# Mutations in a minibinder against a PAAR domain-containing protein

The target is a PAAR domain-containing protein from Pseudomonadota.

Target sequence: MFGPDNKAAIRLGDSTTHGGTVISATTRYVLHGIGVAKAGDMTHCPRCKGDYAILPTPHAATEEGITLAFEGTATACGATLIASFTR

Starting binder sequence: SLPNENKFRVKSEEQFRILKEKAEEIARELGIDPSKIRMEKVRRPNGRLEFYIVAGVDPEKAMEFFDRVDALQ

Co-folded model of the target and the binder:
């Protein structure tokens, strides 16, 4: 469920714990002028030397059945997403 | 702070008209002041119209609101 735990949404340009970056954000959601990412959107990882998809977040809000990305969501290379904005 | 625009693109003009009528009810159900919810039309350079719901609340609350809006489509 997207909601009360205050997990921040992930947006285009946000970082990963591998020093990577979210490079696509294809949802219809815009937060503070920057598009929100969902499962299947891509990150670039300089450590793992490639582009890696954002994985589904269980119980998260969806766009047409695809979970949105929130802080703590994993990528296919094993990194974890870090939100750039704070509440 | 910078412009605090949290937006959600609605799929069609028909859905936009329906959601315009229901947005206040959804806001009230979620404890959002209805005055924080706006409906905007944007004309793109190619002449296409895009329809947005704008929520002037924090991002987490805006996402809850948008999720409810999306469920009505």
């Amino acid at each position: 469920m997207f909601g009360p735990d205050n997990k921040a949404a992930i947006r285009l340009g946000d970082s990963t714990t591998h020093g990577g970056t979210v490079i696509s954000a294809t949802t219809r959601y815009v937060l503070h002028g920057i598009g929100v990412a969902k499962a299947g959107d891509m990150t670039h990882c300089p450590r793992c030397k490639g582009d890696y998809a954002i994985l589904p977040t269980p119980h998260a809000a969806t766009e047409e059945g695809i979970t949105l990305a929130f802080e703590g969501t994993a990528t296919a290379c094993g990194a974890t997403l870090i939100a750039s904005f704070t509440r | 702070s910078l412009p605090n625009e949290n937006k959600f693109r609605v799929k069609s003009e028909e859905q936009f008209r329906i959601l315009k009528e229901k947005a206040e009810e959804i806001a009230r159900e979620l404890g959002i002041d209805p005055s924080k919810i706006r409906m905007e039309k944007v004309r793109r350079p190619n002449g296409r119209l895009e329809f947005y719901i704008v929520a002037g609340v924090d991002p987490e609350k805006a996402m809850e609101f948008f999720d409810r809006v999306d469920a009505l489509q």

All structures and outcomes described here are predictions, and none rests on a binding measurement.

## 1. K7I

Binder K7, on strand 1, makes a backbone hydrogen bond with target V30. With K7I, the variant ranks worse than the starting design, which remains the working design. No reliable binding geometry emerges. Isoleucine could make the same backbone bond, so that contact does not explain the loss.

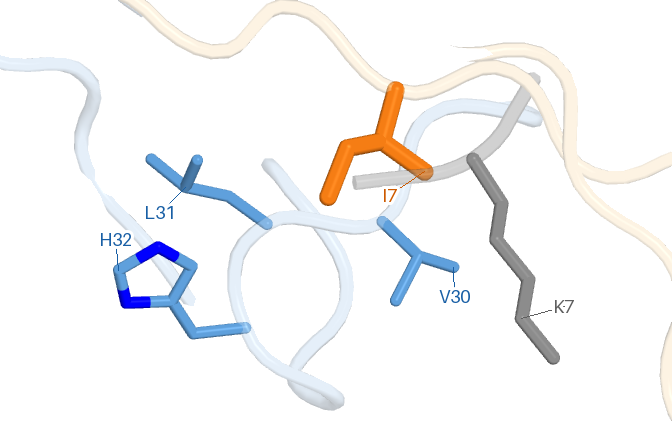
K7I beside target V30, L31 and H32, with the old side chain in gray, the new one in orange and target residues in blue. Dashes in these pictures mark polar contacts in a single prediction; the text goes by what most predictions agree on, which may be fewer bonds.

## 2. F66Q

F66Q replaces a helix 2 phenylalanine that rests against target Y29. The mutation is predicted to impair binding. The binder's placement becomes uncertain, but a polar amide is probably a poor substitute for a nonpolar ring against the tyrosine.

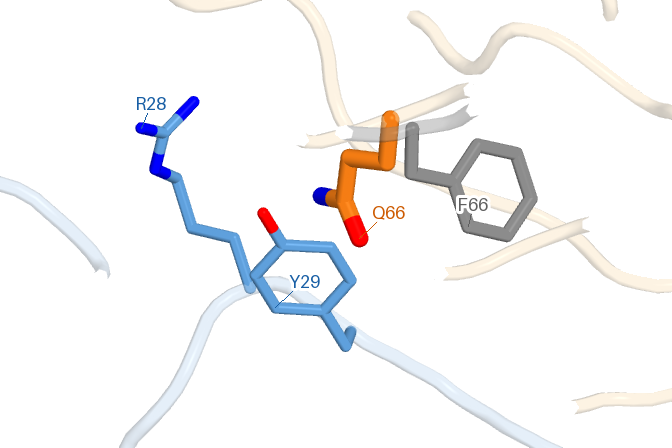
F66Q, overlaid on the earlier design's pose, with target R28 and Y29.

## 3. K7E+F66I

K7E+F66I alters both the residue paired with target V30 and the ring touching target Y29. The variant comes out behind in the prediction and yields no dependable complex. Glutamate reverses the charge at position 7 and isoleucine removes the ring at 66; either or both may be responsible.

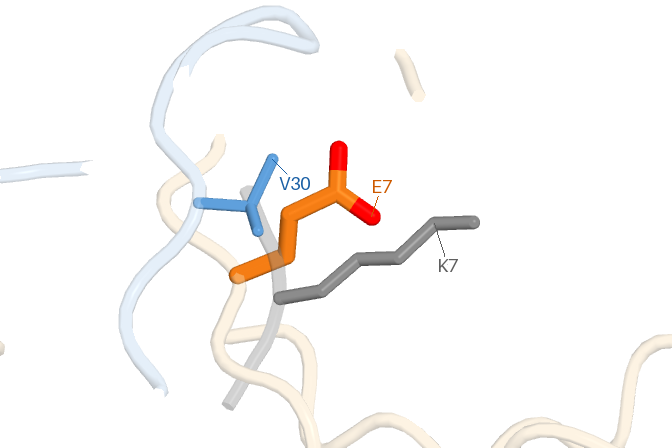
The K7E mutation beside target V30.

## 4. N6D

Binder N6, in the loop before strand 1, lies against target L31 and hydrogen-bonds to the backbone of target H32. Predicted affinity decreases with N6D. The new contacts cannot be assigned. Aspartate keeps the shape of asparagine but adds a charge and cannot donate a side-chain hydrogen bond, which suggests that the amide matters.

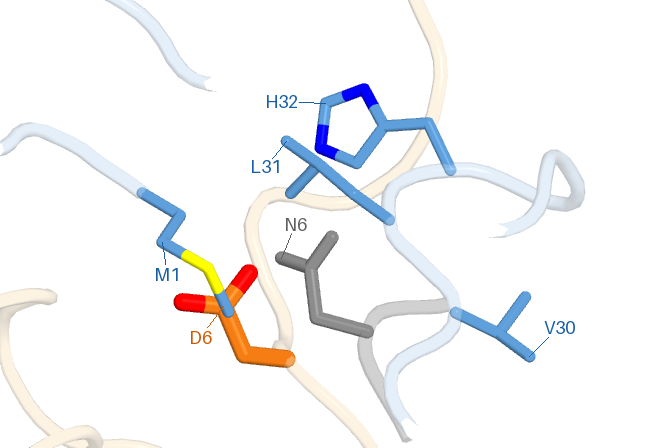
N6D with target M1, V30, L31 and H32.

## 5. N4Y

N4Y puts a large ring at a loop position that only grazes target H32. This variant ranks worse, and its binding mode is unresolved. So faint an original contact offers no clear explanation.

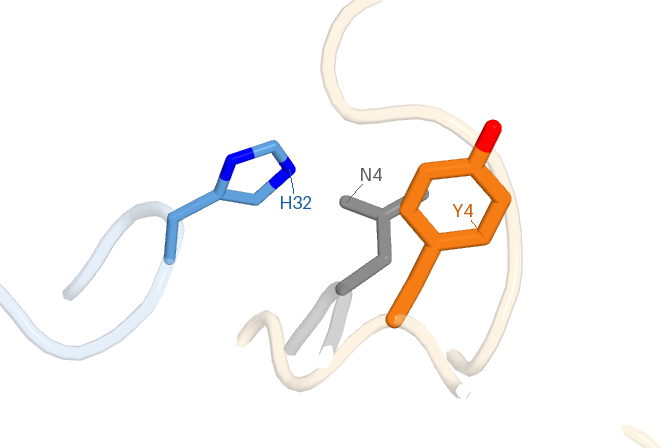
N4Y near target H32.

## 6. E60Y

Binder E60, on helix 2, has only marginal contact with target F2, N6 and R87. E60Y comes out far ahead in the prediction and becomes the working design. The tyrosine lies against target M1 and A8. It may help by covering more of the target's N-terminal region, although this does not establish a need for a ring here.

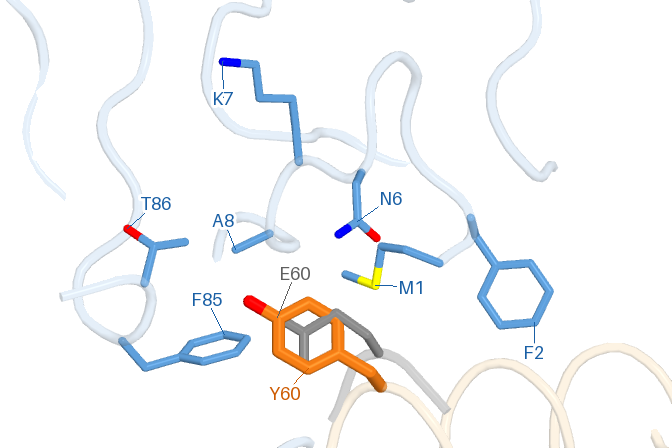
E60Y among target residues including M1, F2, A8 and F85.

## 7. F8L+D70N

F8L+D70N changes a strand 1 residue that touches target R28 and Y29, and a helix 2 residue that forms a salt bridge with target R28. The pair is predicted to improve binding, and both mutations are carried forward.

L8 keeps the same neighbors. N70 gives up the salt bridge, hydrogen-bonds to target Y29 and E63, and rests against Y29. Elsewhere, binder Y60 trades target A8 for F2, binder P59 loses contact with target L31, and binder R9 approaches the like-charged target R28. A neutral amide plausibly suits the acidic E63 better than aspartate does, but neither mutation is tested alone.

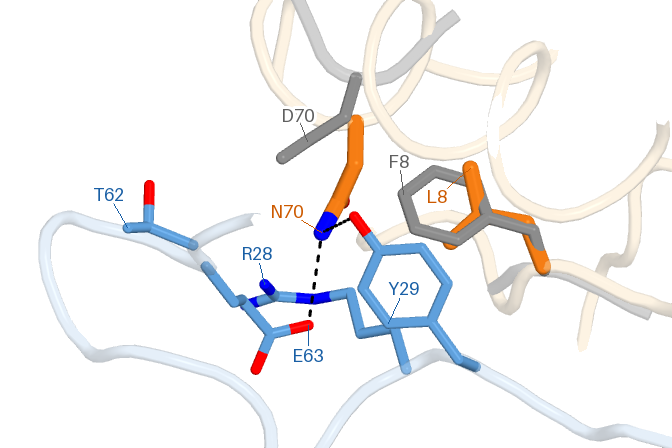
F8L+D70N with target R28, Y29, T62 and E63.

## 8. L8W

L8W enlarges the side chain beside target R28 and Y29. Predicted affinity is essentially unchanged, and the working design keeps leucine. Tryptophan touches the same two residues, while binder N70 exchanges its hydrogen bond to target E63 for bonds to target R28 and the T62 backbone. Binder R9 also gains a backbone hydrogen bond to R28. Position 8 appears to accept hydrophobic side chains of quite different sizes.

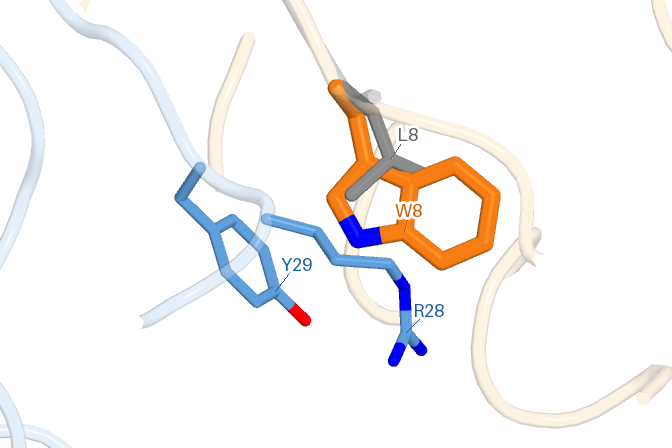
L8W beside target R28 and Y29.

## 9. K7Y

K7Y replaces the lysine that meets target V30 through its backbone. The variant ranks better and is adopted as the working design. Y7 preserves the hydrogen bond and also packs against V30, while target F2 now contacts binder E64 and D67 instead of Y60. The added packing is a likely source of the gain. Hydrophobicity alone may not suffice, given the result for isoleucine in the starting design.

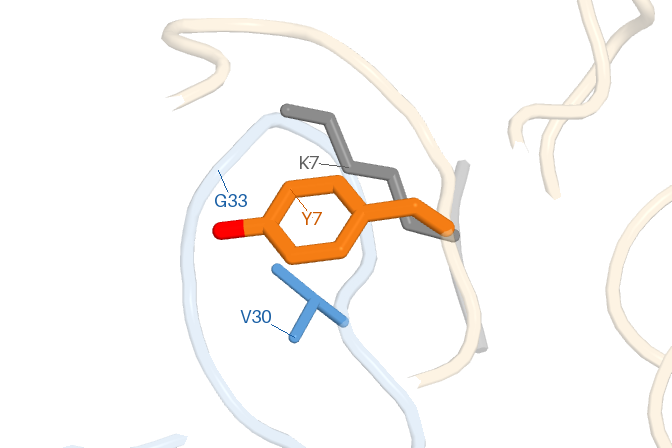
K7Y with target V30 and G33.

## 10. N6G

N6G removes the side chain that touches target L31 and bonds to the backbone of target H32. Predicted affinity decreases sharply, and the binder is no longer placed reliably. Glycine probably forfeits both contacts and loosens the loop. Together with N6D, this points to a specific role for asparagine.

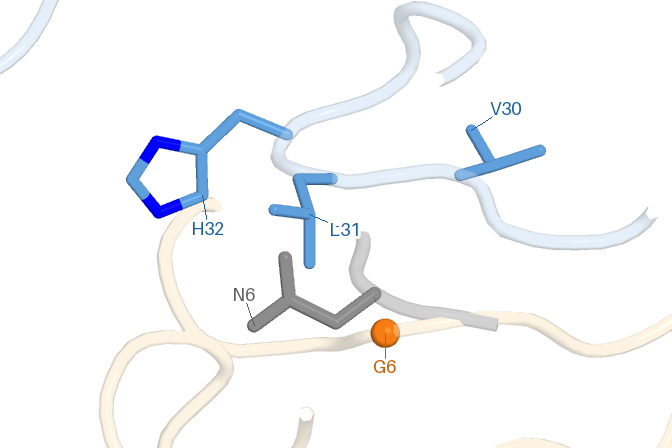
N6G, overlaid on the earlier design's pose, with target V30, L31 and H32.

## 11. M63D

Binder M63 extends from helix 2 toward target F2, Y29 and L31. M63D comes out far behind in the prediction. No trustworthy complex results, but a short, charged side chain would be expected to lose nonpolar contact and be costly to bury in this hydrophobic patch.

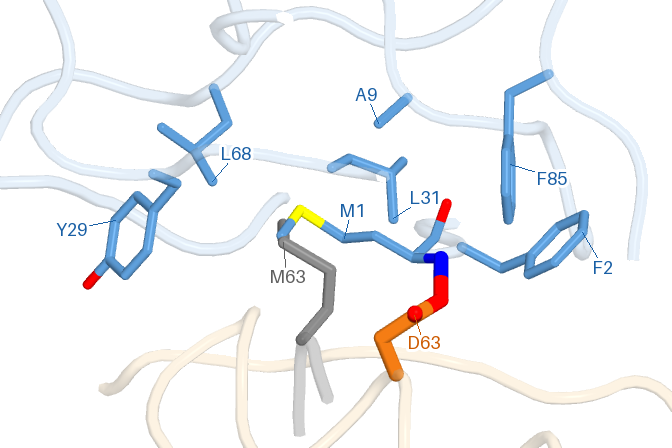
M63D among target residues including F2, Y29, L31 and F85.

## 12. Y7F

Y7F removes only the hydroxyl from the tyrosine that pairs with and lies against target V30. The mutation is predicted to impair binding severely, leaving the bound geometry uncertain. The hydroxyl seems important, yet it has no identified hydrogen-bond partner on the target, so the contacts leave this result unexplained.

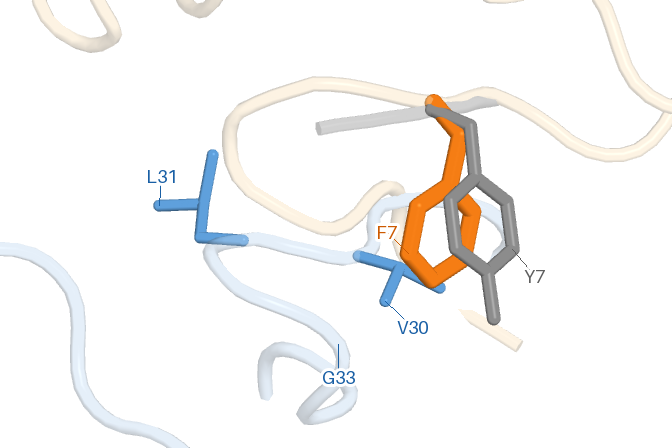
Y7F, overlaid on the earlier design's pose, with target V30, L31 and G33.

## 13. Y60E

Y60E restores the starting glutamate where tyrosine now touches target M1 and R87. Predicted affinity increases, and the reversion enters the working design. E60 rests against target M1 and F2, while binder E64 and D67 release F2.

Tyrosine is thus favored in the starting sequence and glutamate in this one. The intervening mutations at positions 7, 8 and 70 may seat helix 2 differently, allowing glutamate closer contact than it had originally.

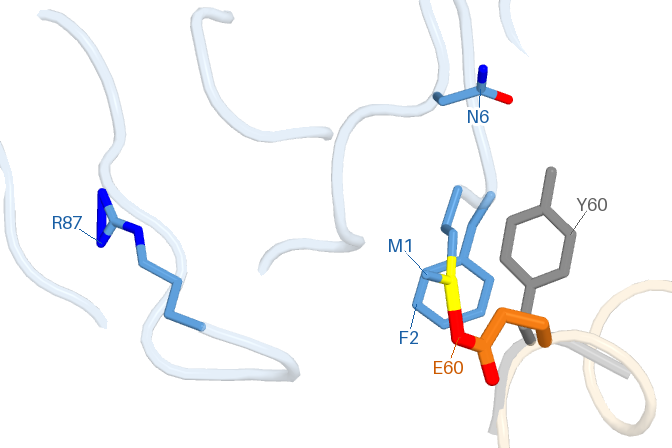
Y60E with target M1, F2, N6 and R87.

## 14. Y7F+R9Q

Y7F+R9Q changes the tyrosine at target V30 together with binder R9, which hydrogen-bonds to the backbones of target T27 and R28 and lies along R28. The variant ranks far worse, with no well-defined binding mode. Y7F alone already produces a large predicted loss, so the effect of R9Q cannot be separated.

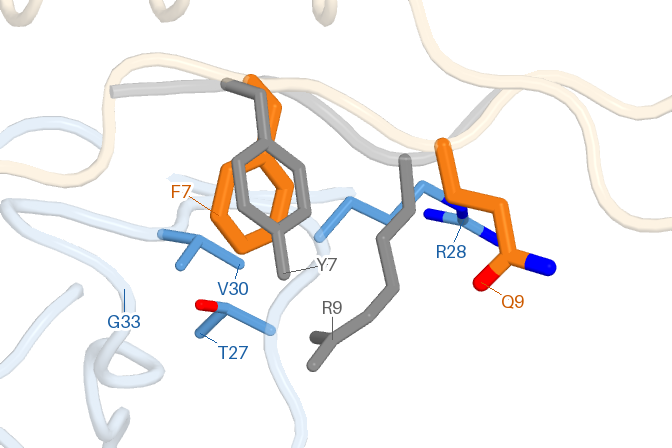
Y7F+R9Q, overlaid on the earlier design's pose, with target T27, R28, V30 and G33.

## 15. E5T

Binder loop residue E5 forms backbone hydrogen bonds with target H32 and G33. With E5T, predicted affinity decreases greatly and the new contacts cannot be established. A β-branched side chain might disturb the loop conformation needed for those bonds, though the contacts themselves give no reason.

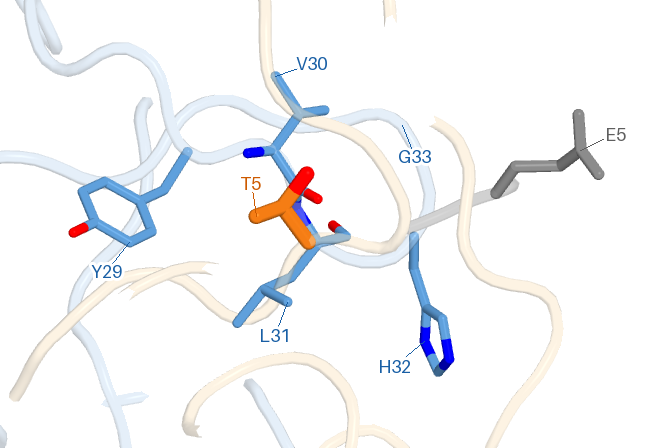
E5T, overlaid on the earlier design's pose, with target Y29 through G33.

## 16. M63Y

M63Y substitutes an aromatic ring for the methionine now lying against target Y29 and L31. The variant falls far behind the working design in the prediction and has no dependable placement. Tyrosine may be too bulky or rigid here. Taken with M63D, this suggests that the site prefers a flexible, nonpolar side chain of moderate size.

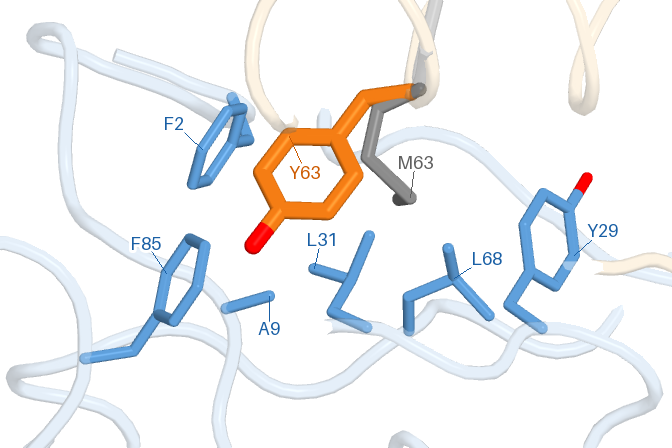
M63Y, overlaid on the earlier design's pose, with target residues including F2, Y29 and L31.

## The final design and what the target favors

The best design carries K7Y+F8L+D70N, with position 60 returned to glutamate. It ranks far better than the starting design, and its interface is predicted with confidence.

Final binder sequence: SLPNENYLRVKSEEQFRILKEKAEEIARELGIDPSKIRMEKVRRPNGRLEFYIVAGVDPEKAMEFFDRVNALQ

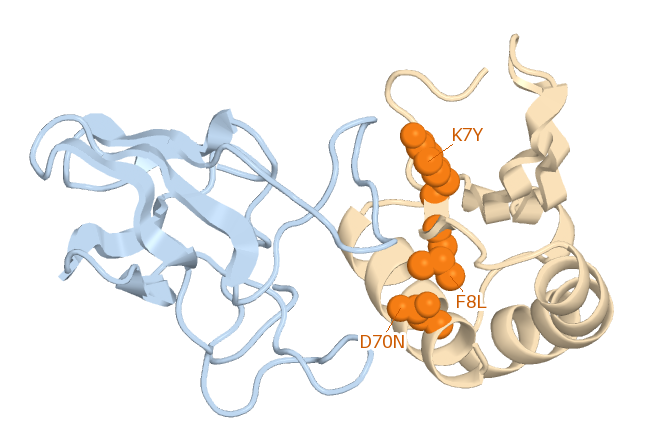
The final complex, with the target in pale blue, the binder in pale orange and the side chains of K7Y+F8L+D70N as orange spheres.

The predictions favor a binder whose residues 5 to 9 run along the target loop from T27 to G33, held by backbone hydrogen bonds. Side chains matter even in this backbone pairing. The preferred ones are glutamate over threonine at 5, an asparagine amide at 6 for the target H32 backbone, and tyrosine at 7 against target V30. Position 8 accepts leucine or tryptophan beside target R28 and Y29. Binder R9 and K11 also contact R28, and K11 forms a salt bridge with target E64, though neither is mutated alone.

On helix 2, the predictions favor methionine at 63 against target Y29 and L31, and phenylalanine at 66 against Y29. A neutral amide at 70, introduced together with L8, bonds to target Y29 and E63. Binder P59, never varied, touches target H32 and F85, and the best residue at 60 depends on the rest of the binder.

The changes predicted to be worth avoiding are aspartate or tyrosine at 63, glutamine at 66, loss of the amide at 6, isoleucine or phenylalanine at 7, threonine at 5 and tyrosine at 4.